User: A tryptophan sits among helical leucines, beside the edge of a β-sheet, on my target, eukaryotic translation initiation factor 4E. What suits this site?

Target: MWEDNRNKRGGRWLITLAKQQRHTELDRFWLETLLCLIGETFGPYSEDVCGAVINIRAKGDKIAVWTREAENRDGVTHIGRVYKERLGLSHKVVIGYQAHADTATKSGSLTKNKFVV

Starting minibinder: MSAREERYARKVREAFLEFLRAAKKAGGEDKEAVKRGWRALREVLRAALADPELSEAQARRVLSKVLSEILEENRDITVIIPKD

Expert: That is target Trp30. The binder lays two helices across the neighbouring leucines and pairs a strand with the sheet. All structures and outcomes here are computed predictions about the interface, not measurements.

User: In the first trial, does A23L outperform the starting design? Binder Ala23, in the first helix, has no lasting target contact.

Expert: Yes, it is predicted to bind better and becomes the parent, the design that further substitutions build on. Leu23 has no lasting contact either, so its contacts don't explain the gain.

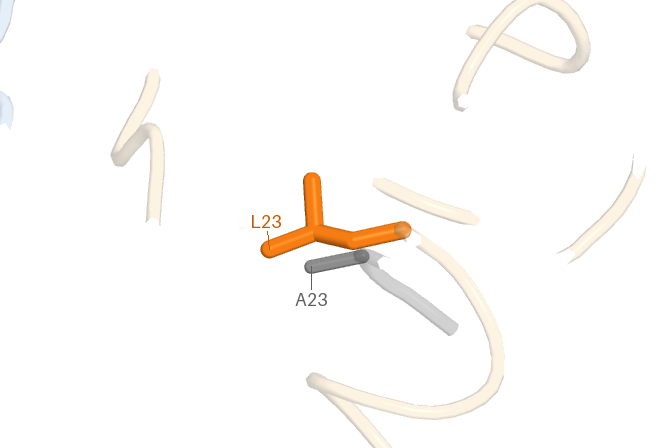
A23L appears with the old side chain gray and the new orange; target residues, otherwise blue, are too distant to draw. Only one of the repeated predictions is pictured each time, with dashes for its possible hydrogen bonds; some don't hold up in repeat predictions, and the text doesn't count them.

User: Does R42F+N74L reduce predicted affinity? The binder's helical Arg42 rests on target Ile38, while its loop residue Asn74 has no steady partner.

Expert: Yes, predicted affinity falls sharply. Phe42 keeps target Ile38 and Leu74 reaches target Ile56, but binder Leu45 and Arg46 stop packing against Ile38. The second helix may sit less well, through either substitution.

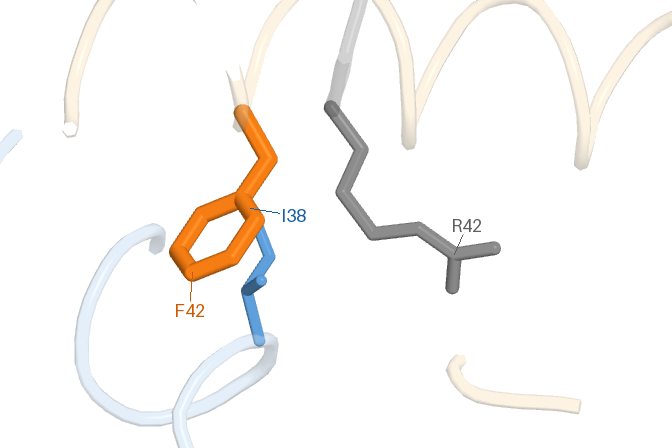
R42F is shown beside target Ile38.

User: I'm considering ordering R75L+V79D. Is it predicted to bind better or worse than the parent? Binder Arg75, in the loop, grazes target Ile56; strand residue Val79 packs and pairs backbones with target Ile54.

Expert: Much worse, by prediction. Leu75 still only grazes, while Asp79 loses the packing and backbone bond. A charge on this hydrophobic surface is the likelier cause, though it isn't tested alone.

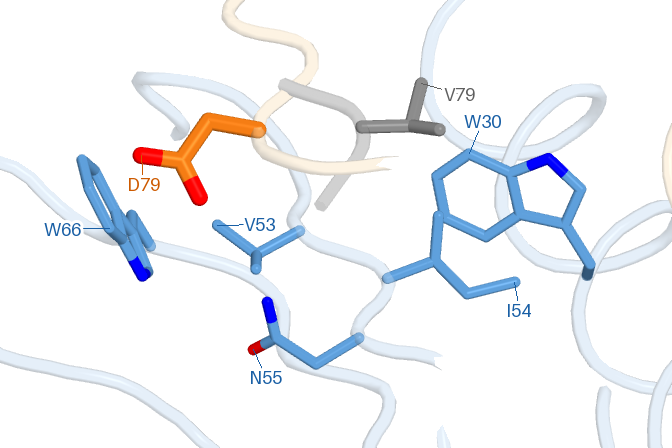
V79D is shown with target Trp30, Val53, Ile54 and Asn55.

User: Does I80V outperform the parent? Ile80, on the binder's strand, touches target Trp2 and Val53.

Expert: No, they are predicted to perform alike, so the parent stays. Valine keeps both contacts, suggesting the extra methyl group adds little.

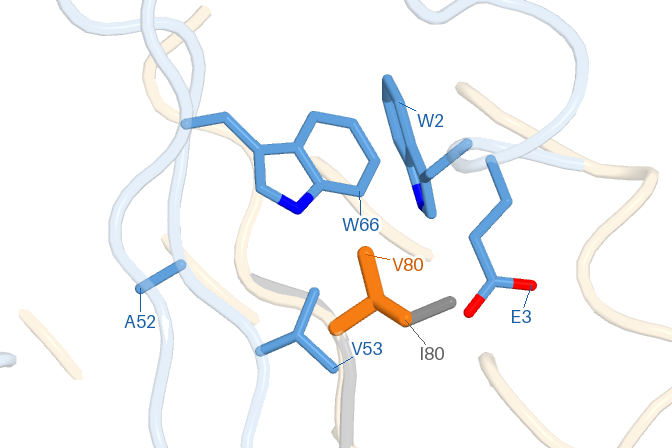
I80V is shown with target Trp2, Ala52 and Val53.

User: Is W38T+V79I expected to reduce affinity? Binder Trp38, in the second helix, covers target Leu34 and Ile38; Val79 pairs with target Ile54.

Expert: Yes, computed affinity drops greatly. Ile79 preserves the strand contacts, but Thr38 loses touch with the target. The missing ring probably matters, although this trial cannot separate the substitutions.

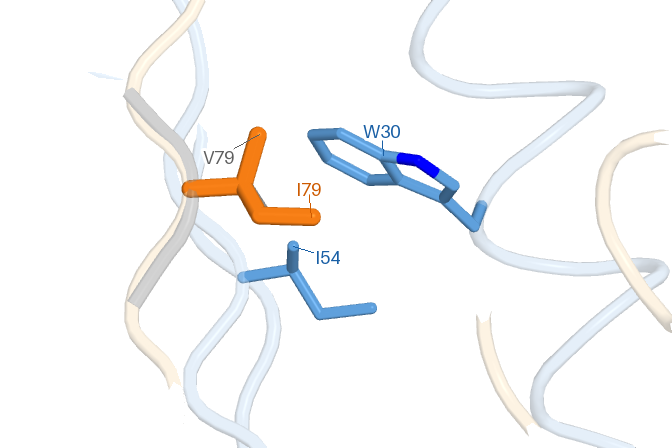
V79I is shown with target Trp30 and Ile54.

User: Is L49E+L63H better or worse? These helical binder leucines touch target Leu35 and Leu31, respectively.

Expert: Far worse; predicted binding drops. Glu49 has no steady contact, while His63 still meets target Leu31. Both put polar groups where the target offers leucines, a plausible mismatch.

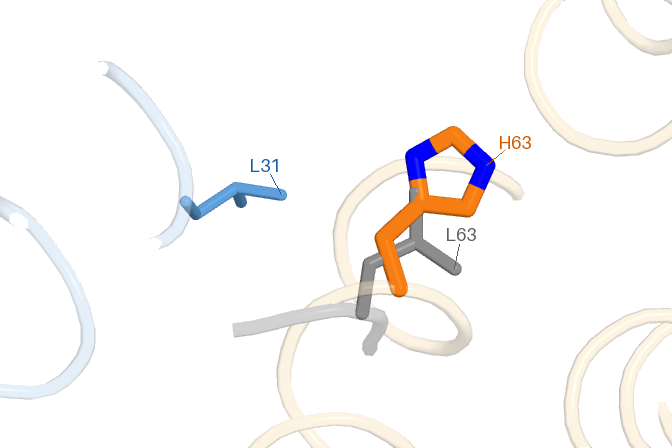
L63H is shown beside target Leu31.

User: Does S68E+D76L outperform the parent? Binder Ser68, in the third helix, touches target Asp27; strand residue Asp76 pairs backbones with target Ile56.

Expert: No, it is predicted to underperform badly. Leu76 keeps the pairing and adds target Arg57 and Ala58, but Glu68 brings negative charge beside target Asp27. Repulsion may contribute.

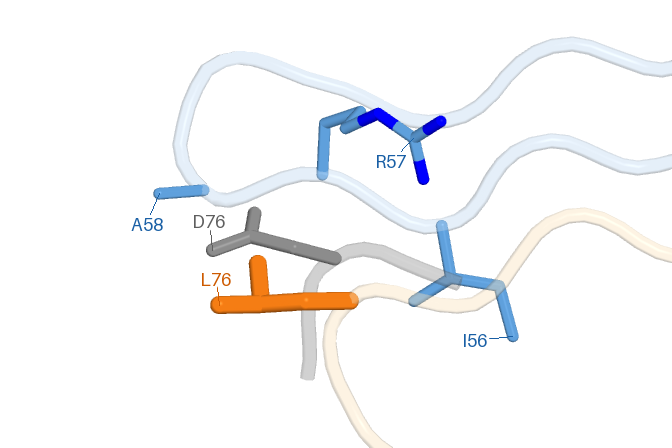
D76L is shown with target Ile56, Arg57 and Ala58.

User: Does W38M alone reduce computed affinity? It replaces the binder ring lying over target Leu34 and Ile38.

Expert: Yes, modelled affinity falls steeply. Met38 finds no stable contact. Hydrophobicity alone seems insufficient here; tryptophan's broad, rigid ring probably bridges to the target helix.

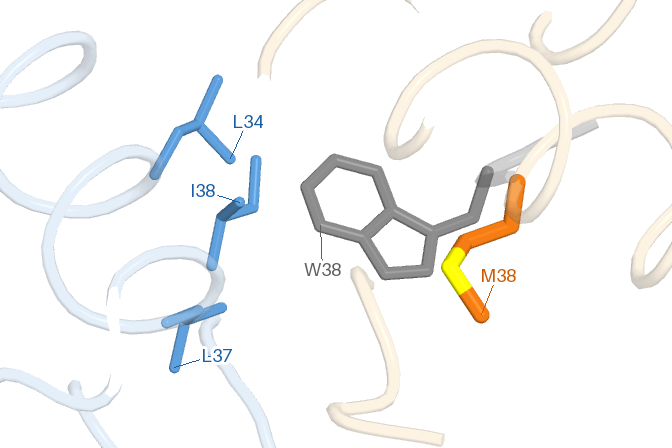
W38M is shown with target Leu34, Leu37 and Ile38.

User: Is P82K+K83F expected to bind better or worse? In the binder's tail, Pro82 skims target Cys50 and Gly51. Lys83 touches target Val49 and Cys50, and bonds to the backbones of target Ser46 and Cys50.

Expert: Much worse, in the prediction. Lys82 reaches target Trp66, and Phe83 adds target Leu37 but loses the Ser46 bond. Losing that bond or proline's rigidity may outweigh the added packing.

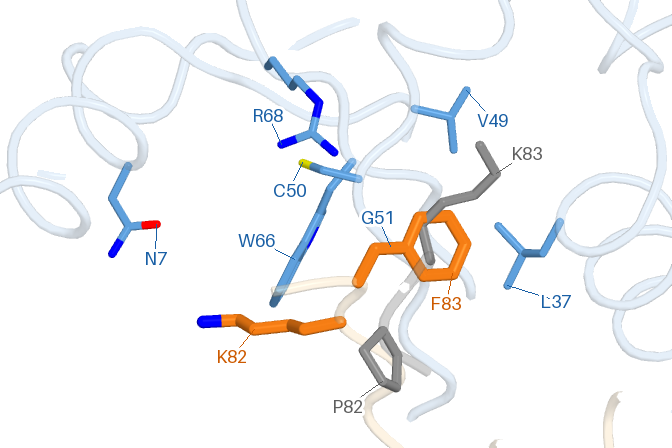
P82K+K83F is shown with target Leu37, Val49, Cys50 and Trp66.

User: Does R60P+I77F outperform the parent? Binder Arg60, in the third helix, touches target Leu31 and forms a salt bridge with target Glu32. Strand residue Ile77 engages target Ile56 and Arg57.

Expert: No, it is expected to bind far worse. The pose shifts, Pro60 loses the bridge, and Phe77 moves to target Trp30 and Ile54. Proline may also strain the helix, but neither substitution is isolated.

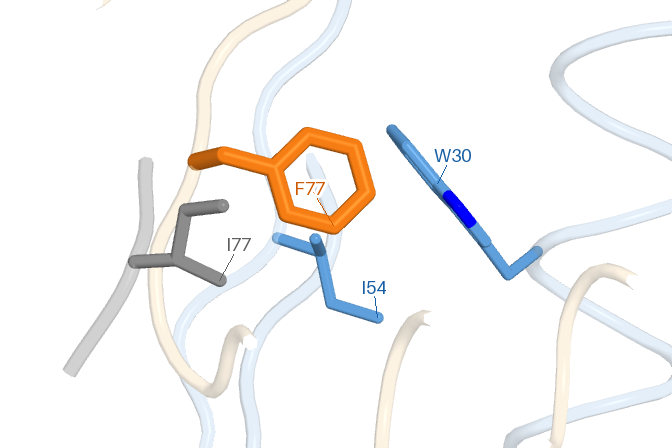
I77F is shown with target Trp30 and Ile54, the old binder overlaid on the new pose.

User: Does T78Q reduce modelled affinity? Thr78, on the binder's strand, hydrogen-bonds to target Asn55 and Arg57.

Expert: No, predicted affinity is about the same, and the parent stays. Gln78 keeps target Asn55 and trades the Arg57 bond for packing against target Val53, apparently an even exchange.

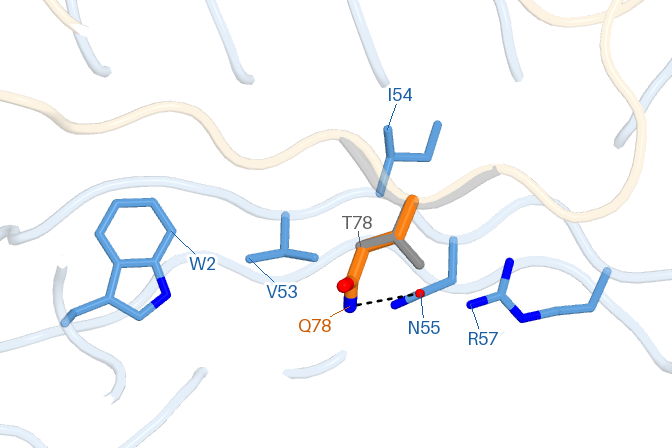
T78Q is shown with target Val53, Asn55 and Arg57.

User: Is R42K+I77L a better or worse one to order? Binder Arg42 touches target Ile38; Ile77 packs against target Ile56 and bonds through its backbone to that residue and Arg57.

Expert: Better; predicted binding improves, making this the parent. Both new side chains keep those contacts. Binder Trp38 adds target Leu37, and binder Asp76 exchanges its backbone bond for a salt bridge with target Arg57. A subtle refit may explain the gain, with credit belonging to the pair.

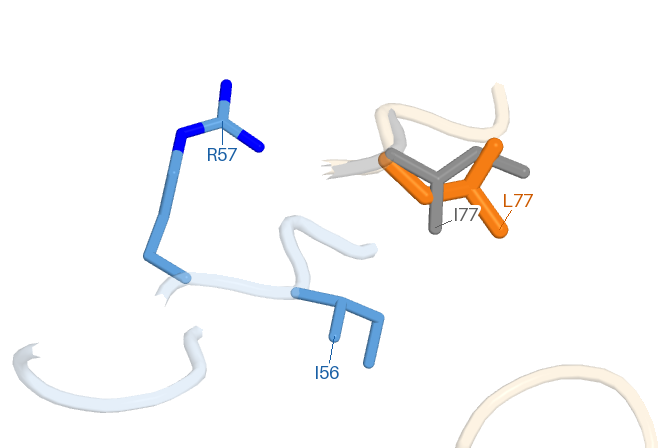
I77L is shown with target Ile56 and Arg57.

User: Does R75P+I80P outperform that parent? Binder Arg75 brushes target Ile56, Arg57 and Ala58; Ile80 touches target Trp2 and Val53.

Expert: Yes, it is predicted to outperform, and becomes the parent. Pro75 packs and pairs backbones with target Ile56, while Pro80 keeps target Trp2. The pose shifts and the strand slides by two residues, pairing binder Leu77 with target Ile54 and binder Val79 with target Ala52. Proline restricts the backbone and cannot donate a backbone hydrogen bond, so the pair may favor this alignment.

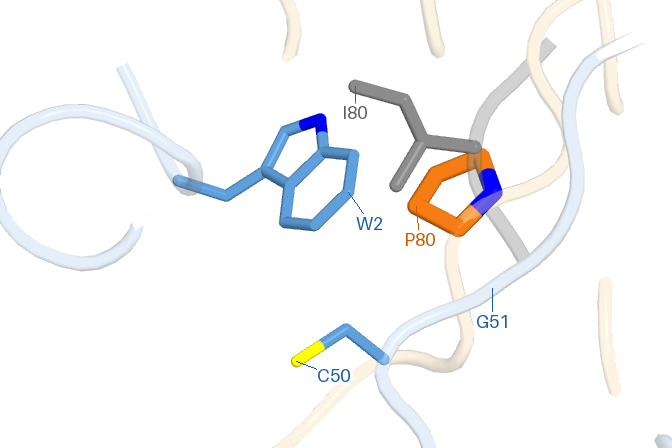
I80P is shown with target Trp2, Cys50 and Gly51, the old binder overlaid on the new pose.

User: Is P75T+V79W expected to reduce affinity? Binder Pro75 holds target Ile56; Val79 now nestles against target Trp30, Leu34 and Leu37.

Expert: Yes, predicted affinity is far lower. Thr75 keeps the backbone bond but loses the packing, while Trp79 retains valine's partners. Crowding or a looser loop could be responsible.

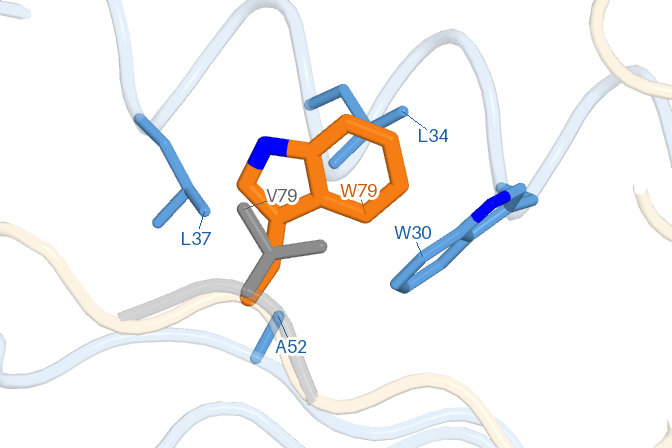
V79W is shown with target Trp30, Leu34, Leu37 and Ala52.

User: Is W38M+P75W predicted to bind better or worse? Binder Trp38 now covers target Leu37 and Ile38, and Pro75 sits on target Ile56.

Expert: Far worse, as modelled. The pose shifts, Met38 has no steady contact, and Trp75 only brushes target Arg22 and Ile56. This fits the earlier W38M loss, leaving the share due to P75W unknown.

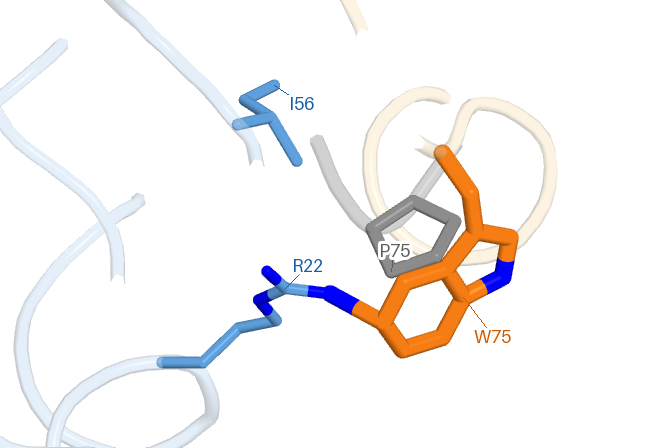
P75W is shown with target Arg22 and Ile56, the old binder overlaid on the new pose.

User: Does L45K outperform the parent? Binder Leu45, in the second helix, rests on target Ile38.

Expert: No, it is predicted to underperform. Lys45 touches target Leu35 and Ile38, but binder Leu49 loses Leu35 and binder Arg46 loses its bond to the Ile38 backbone. Charge probably suits this hydrophobic patch poorly.

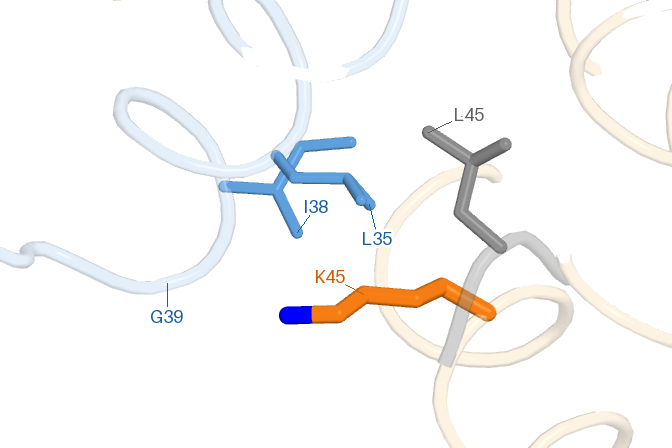
L45K is shown with target Leu35, Ile38 and Gly39.

User: Which design is best overall?

Expert: A23L+R42K+R75P+I77L+I80P, which has a confidently modelled interface and far better predicted binding than the start.

Its sequence: MSAREERYARKVREAFLEFLRALKKAGGEDKEAVKRGWRALKEVLRAALADPELSEAQARRVLSKVLSEILEENPDLTVPIPKD

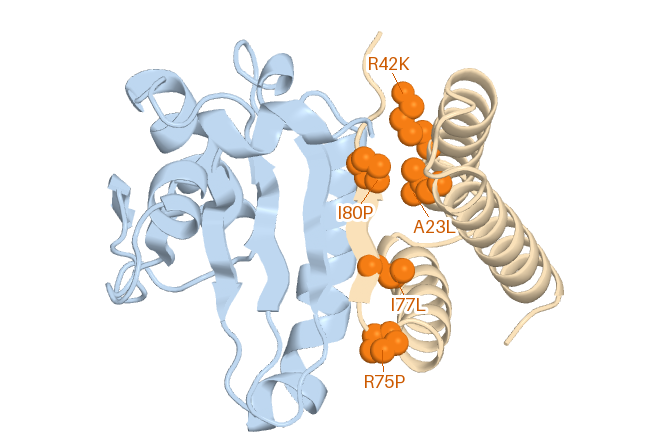
The final complex shows the target in pale blue and the binder in pale orange, with side chains differing from the start as orange spheres.

User: What does this target want from a binder?

Expert: The predictions favor hydrophobic cover for the target helix from Trp30 to Ile38. Single substitutions support tryptophan at binder position 38 and leucine at 45. Binder leucines 49, 63, 67 and 71 extend that cover, while Arg60 bridges to target Glu32.

They also favor a strand paired along the target's sheet edge, with binder Leu77, Val79 and Ile81 supplying aliphatic packing. Prolines at 75 and 80 are favored together, as are Lys42 and Leu77. Leu23 helps without steady contact, and position 78 tolerates glutamine in the earlier alignment.

They disfavor shrinking binder Trp38 or putting lysine at 45. Less certainly, because the evidence comes from paired substitutions, they disfavor polar residues at 49 and 63, charge or great bulk at 79, proline at 60, and an acid facing target Asp27.